The target was an mRNA interferase from Actinomycetota.

Target sequence: MRRGEIWTVDLNPVRGSEADKRERPAVIVSGDGRNKASERTGRGVLTVVPLTSDVTRVLDFQVLVAATPRNGLAVDSKARAEQIRAVDVGRLGRRLGTLTPQEAAALDEALLVHLALV

Starting nanobody (VHH): QVQLVESGGALVQPGGSLRLSCAASGFTNSNALMSWYRQAPGKEREWVAAIVVRTGSTSYEDSVKGRFTISRDDARNTVYLQMNSLKPEDTAVYYCARTDSEDDYLTFYWGQGTQVTVSS

Modelled complex:
């Protein structure tokens, strides 16, 4: 698990509900020290930015992420920095791919804009 | 009833060629990614190649680039993996996989697998 990777996340409110299990794509944005520790121990919290297929408007705190076979997206998506969230590492499913360097840099800027750090 | 059915796995000599097929039936969503994975005995299942259904864009795992080609026949809703210059390390069960996207949720489907054996 590394910063900039795209993973599926189980957003079901009740963990282990097989009938309602739904996986959504999200980008890992927590630091790799946190990511590695959580992966090694199977415990802890990572921070992610969800992806959505609603790309009709891409705001300055959002980033367009094109679907490619390498990044595992079936449709063009956008990263919504305003929906940054903590998730238990146990809610991560599978690795889909990774952002391009350009997309990663754009997401870094989008996070700074959203958090009023620039 | 959605279904993925692989075919074309066989025993071949090193340097040989095979074409795998994955027939997809019952799928109505074109917002999809079709992939090939493989699993050798005692190893984890690994990604091999994928194609984005809407755009036809393709990508490959590094060890198969230049030897394998993924393609799709829209009329038959079938994905192919042309495997050339086969090596003993390509020996595995090959799985067809499909990722459908709907309303920001992903659904994953797997075929049953087809055995490819490369042996002298």
């Amino acid at each position: 698990m590394r910063r900039g990777e795209i993973w599926t996340v189980d957003l079901n409110p009740v963990r282990g509900s097989e009938a309602d299990k739904r996986e959504r794509p999200a980008v890992i944005v927590s630091g790799d020290g946190r990511n590695k520790a959580s992966e090694r121990t199977g415990r802890g919290v990572l921070t992610v930015v969800p992806l959505t297929s609603d790309v009709t408007r891409v705001l300055d705190f959002q980033v367009l992420v094109a679907a490619t076979p390498r990044n595992g997206l079936a449709v063009d998506s956008k990263a919504r920095a305003e929906q940054i969230r903590a998730v238990d590492v146990g809610r991560l499913g599978r690795r889909l791919g990774t952002l391009t360097p350009q997309e990663a840099a754009a997401l870094d800027e989008a996070l700074l804009v959203h958090l009023a750090l620039v | 009833q959605v279904q993925l059915v692989e075919s074309g796995g066989a025993l071949v000599q090193p340097g040989g060629s095979l074409r795998l097929s994955c027939a997809a039936s019952g799928f109505t969503n074109s917002n999809a990614l079709m992939s090939w994975y493989r699993q050798a005995p005692g190893k984890e299942r690994e990604w091999v190649a994928a194609i984005v259904v809407r755009t036809g864009s393709t990508s490959y795992e590094d060890s198969v680039k230049g030897r394998f080609t993924i393609s799709r026949d829209d009329a038959r809703n079938t994905v192919y993996l042309q495997m050339n210059s086969l090596k003993p390390e390509d020996t595995a069960v090959y799985y067809c996989a499909r990722t459908d996207s709907e309303d920001d949720y992903l659904t994953f489907y797997w075929g049953q697998g087809t055995q490819v054996t490369v042996s002298s």

All structures and binding outcomes here were computed, and none was checked by experiment.

The first design made the mutation T99Q in the binder's CDR3, where threonine had only grazed target A74. The prediction was for a better binder, and this design became the running best. Q99 hydrogen-bonded to the backbone of target G72, probably because the longer side chain could reach a group that threonine could not.

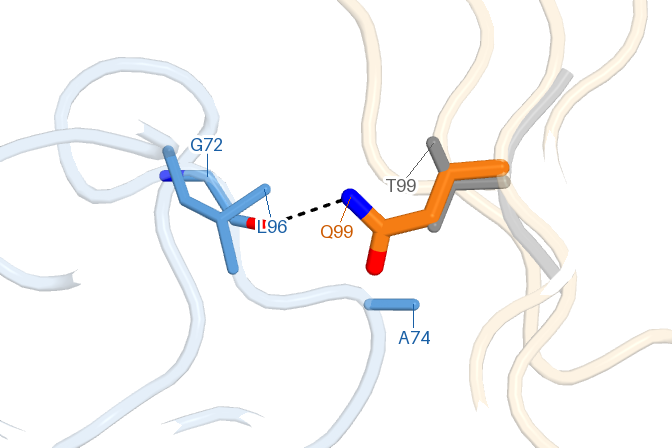
T99Q near target G72, A74 and L96, with the old side chain gray, the new one orange and target residues blue. These views use one predicted model apiece and draw its polar contacts as dashes; the text counts only contacts that most of the models share.

V52D replaced a CDR2 valine that rested against target T68 and P69. Carrying it, the binder was predicted to bind far worse than the running best. It could not be placed reliably on the target. The likely cost was burying a charge where a nonpolar side chain had covered the proline.

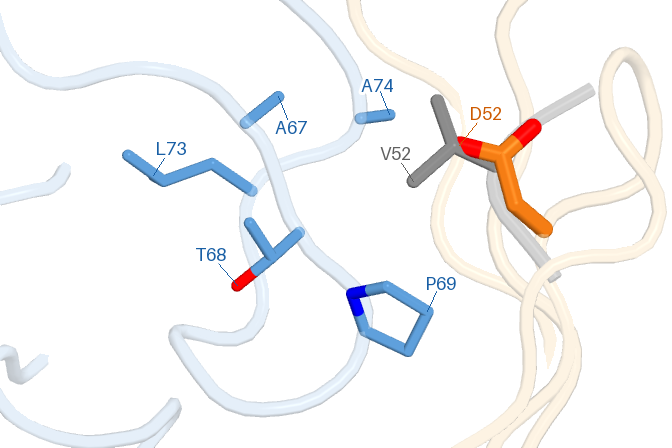
V52D beside target A67, T68, P69, L73 and A74.

S59V changed a CDR2 serine that touched target P69 and hydrogen-bonded to target R70. In its presence, modelled binding appeared greatly diminished. Valine contacted both residues without the hydrogen bond, and binder V52 lost contact with target T68. The branched side chain may have nudged CDR2 out of position.

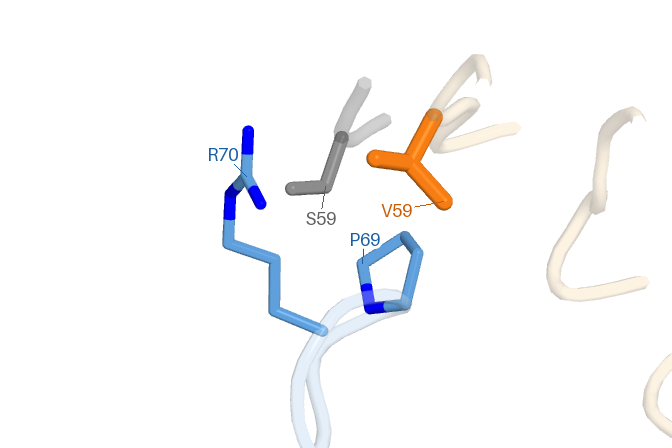
S59V beside target P69 and R70.

Q99S shortened the CDR3 residue that bonded to the backbone of target G72. Against the running best, the variant was predicted to bind much more weakly. Serine only brushed target A74, and the binder also lost V52's contact with target T68 and a hydrogen bond from D104 to target S53. Like threonine, serine seemed too short to reach G72.

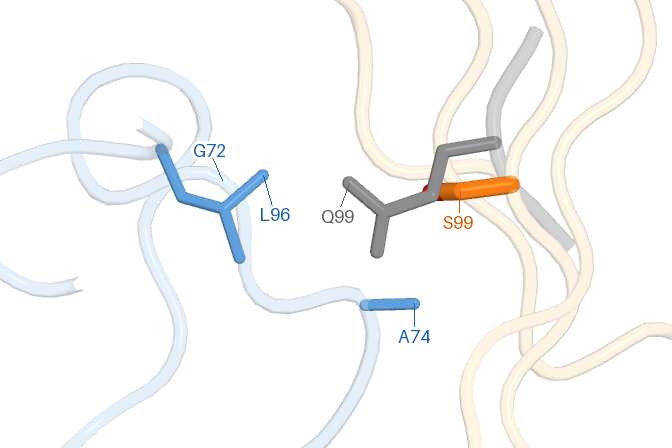
Q99S near target G72, A74 and L96.

Q99F put an aromatic ring in place of the same amide that bonded to target G72. Introducing it gave much looser predicted binding, and no dependable binding geometry emerged. A phenyl ring offered no equivalent hydrogen bond and may have been too bulky beside the target loop.

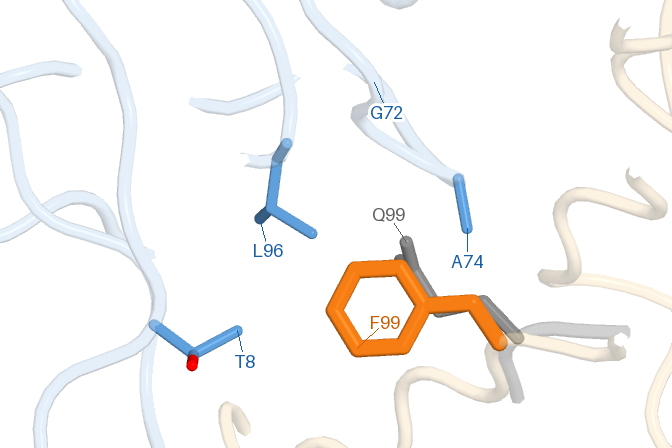
Q99F near target T8, G72, A74 and L96.

F108H altered a CDR3 phenylalanine that lay against target T8, E23, R94 and L96. Predicted binding dropped with this mutation. Histidine kept only the contact with R94, suggesting that its smaller, more polar ring covered the patch less well.

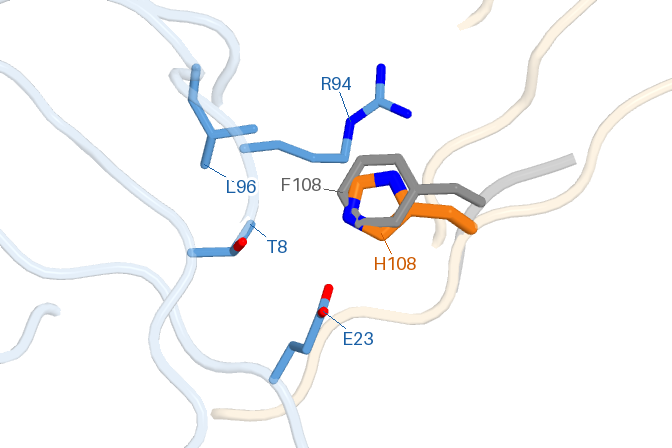
F108H among target T8, E23, R94 and L96.

Y105V removed a CDR3 ring that leaned on target R22 and R24. The result was computed to be a better binder, and Y105V joined T99Q in the running best. Valine still touched R22, while neighbouring binder L106 gained contact with target L96. The smaller residue may have let this stretch of CDR3 settle more closely.

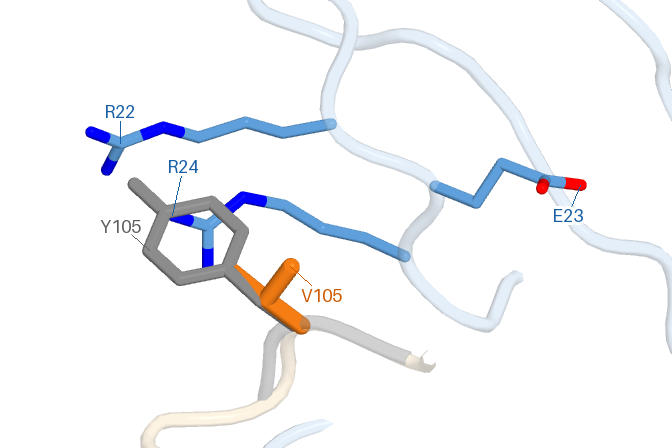
Y105V beside target R22, E23 and R24.

D104L replaced a CDR3 aspartate that hydrogen-bonded to target T52 and S53, including the S53 backbone. With leucine there, the binder was expected to bind far worse than the running best. Leucine touched target P25, L51, T52 and S53, and binder D103 picked up a hydrogen bond to S53, while binder L33 lost contact with target A74. The added contacts apparently could not make up for the carboxylate's polar network.

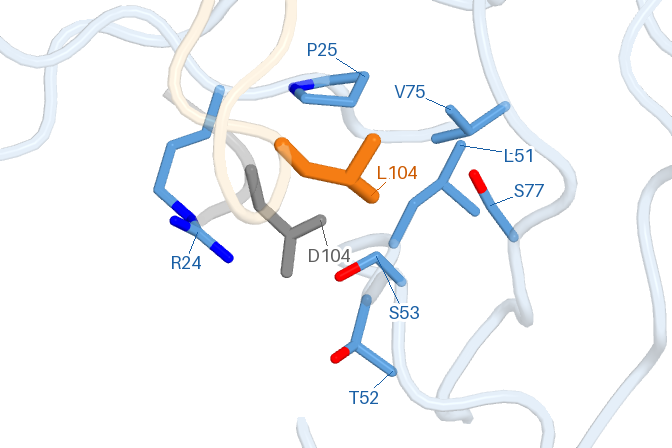
D104L among target R24, P25, L51, T52 and S53.

D103N neutralized a CDR3 residue whose backbone hydrogen-bonded to target R24. Predicted binding appeared essentially unaffected, and the mutation was not kept. Asparagine made the same bond, which suggested that the main chain mattered more here than the charge.

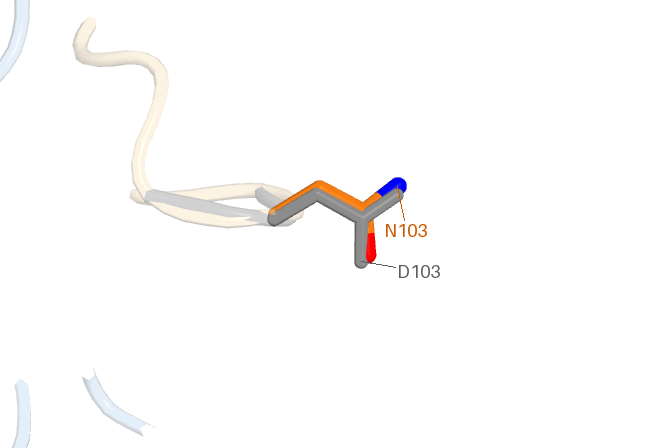
D103N, with no target residue close enough to be drawn.

S101G removed a CDR3 side chain that only skimmed target A74 and V75. Compared with the running best, the variant was modelled as a much weaker binder, and its placement on the target was uncertain. Such faint contacts did not explain the loss, though glycine may have made the loop too flexible.

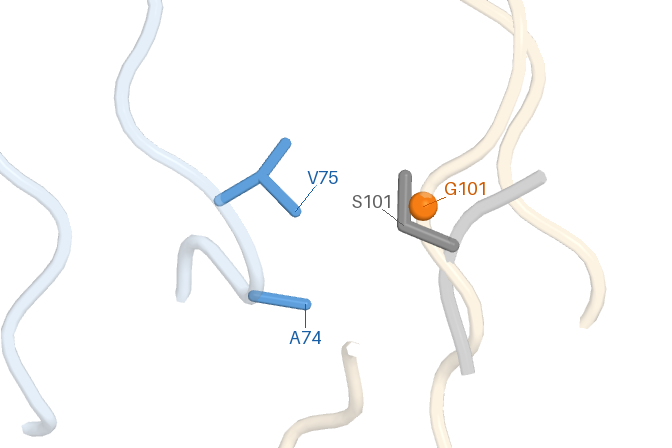
S101G near target A74 and V75.

L106F enlarged a CDR3 leucine that sat against target P25 and L96 and shared a backbone-to-backbone hydrogen bond with target E23. Introducing it led to much looser computed binding. Phenylalanine kept those contacts and added target T8, and binder S57 gained contact with target P69. However, binder L33 and V52 lost their contacts with target A74 and A67, respectively. The larger ring may have shifted the binder at the expense of its fit elsewhere.

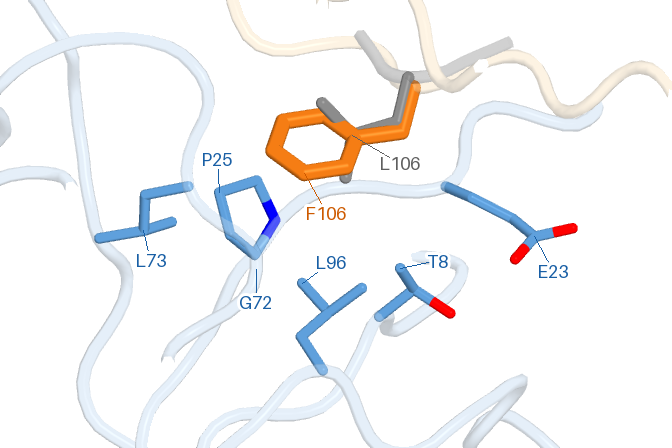
L106F among target T8, E23, P25 and L96.

S59Y placed a large ring where the CDR2 serine touched target P69. Predicted binding fell steeply, and the model gave no trustworthy arrangement of the complex. Taken with S59V, this suggested that the position had little room for anything larger than serine, even with a hydroxyl retained.

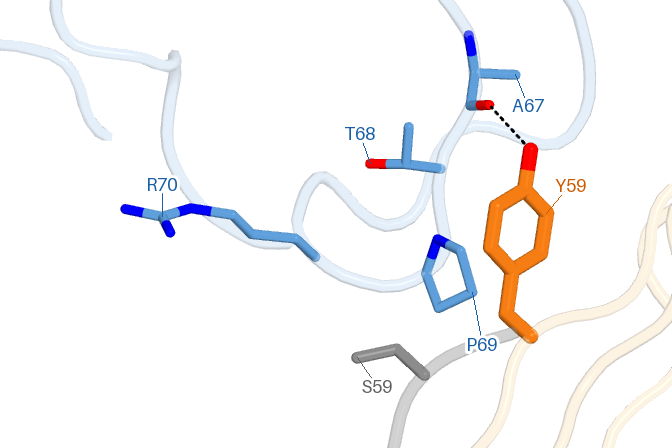
S59Y near target A67, T68, P69 and R70.

S57I changed a CDR2 serine in marginal contact with target T68 and P69. The prediction pointed to a better binder, and S57I was added to the running best. Isoleucine itself only grazed target A67 and P69, so the contacts did not account for the gain.

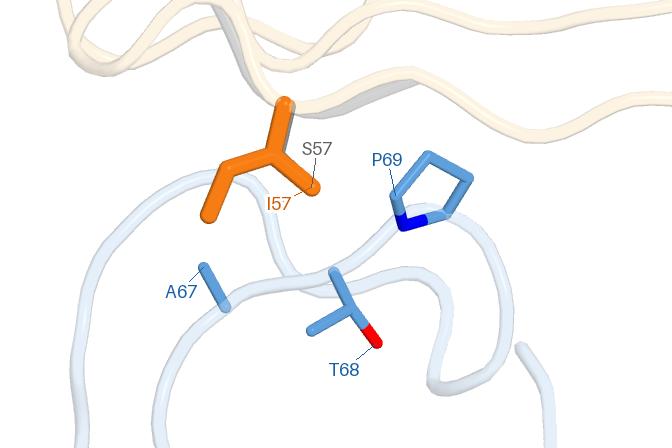
S57I beside target A67, T68 and P69.

T55S trimmed a methyl group from a CDR2 residue that had no lasting contact with the target. Carrying it, the binder was predicted to bind much like the running best, which stayed unchanged. Serine made no consistent contact either, which probably explained the lack of effect.

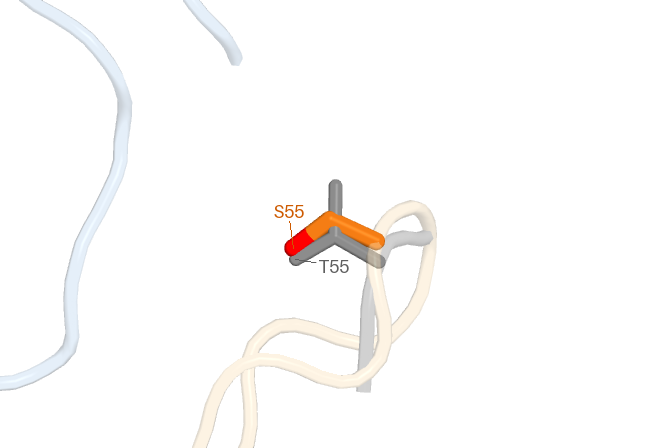
T55S, with no target residue near enough to be shown.

Q99E swapped the CDR3 amide that bonded to the backbone of target G72 for a carboxylate of similar size. With it present, computed binding appeared diminished. Glutamate lost the bond and only brushed target G72, L73, A74 and L96. Glutamine had probably donated a hydrogen bond to the backbone carbonyl, which charged glutamate could not do despite having the same reach.

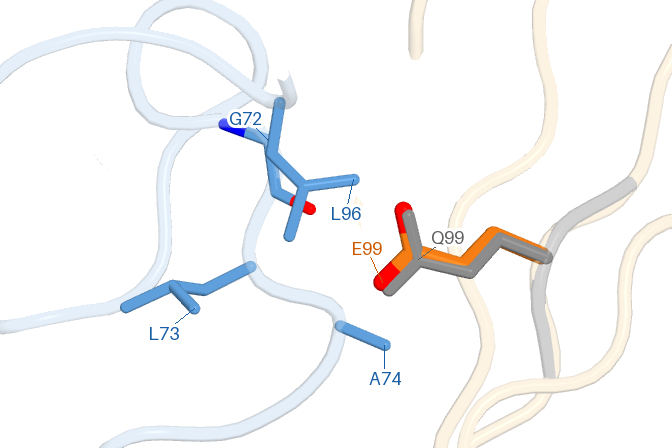
Q99E near target G72, L73, A74 and L96.

A50F enlarged a CDR2 alanine whose methyl group met target P69. Set against the running best, the variant was predicted to bind far more weakly. No reliable bound position was found, most likely because the ring did not fit the space beside the proline.

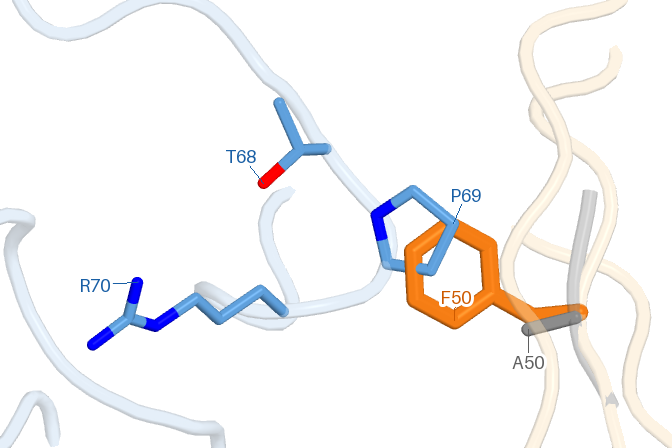
A50F laid onto the earlier design's pose, beside target T68, P69 and R70.

The best design overall carried S57I/T99Q/Y105V. It was predicted to bind far better than the starting nanobody, and its interface was modelled with confidence.

Final sequence: QVQLVESGGALVQPGGSLRLSCAASGFTNSNALMSWYRQAPGKEREWVAAIVVRTGITSYEDSVKGRFTISRDDARNTVYLQMNSLKPEDTAVYYCARQDSEDDVLTFYWGQGTQVTVSS

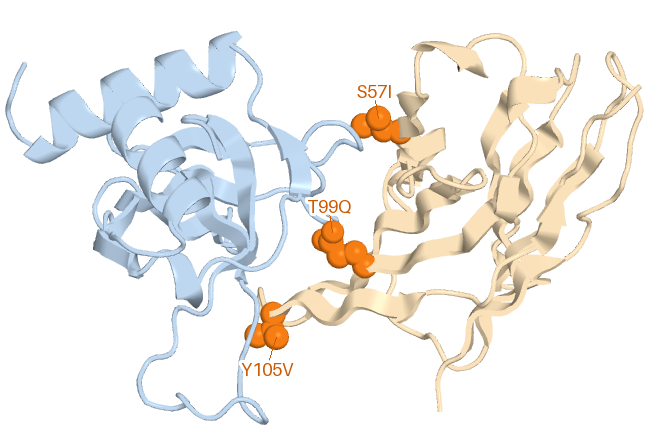
The whole final complex, with the target pale blue, the binder pale orange and the side chains that differ from the start as orange spheres.

The predictions favored a close fit around the target loop from A67 to V75. Binder N31 and L33 in CDR1 contacted this loop, and binder A50, V52 and S59 gathered around target P69. Small side chains were preferred at binder positions 50 and 59, and nonpolar valine over aspartate at 52. Isoleucine was favored at 57, for no clear structural reason. Position 99 did best with glutamine, which seemed to combine the length and the hydrogen-bond donor needed for the backbone of target G72.

Further along CDR3, the predictions favored aspartate at 104 for its hydrogen bonds to target T52 and S53, and a compact valine at 105 beside target R22 and R24. They also favored leucine at 106 against target P25 and L96, with its backbone paired to target E23, and a nonpolar ring at 108 over target T8, R94 and L96. Binder positions 55 and 103 tolerated conservative mutations. The predictions argued against aromatic bulk at 50, 59, 99 and 106, valine at 59, negative charge at 52 and 99, a short side chain at 99, glycine at 101, and trading the polar bonds of D104 for hydrophobic contact.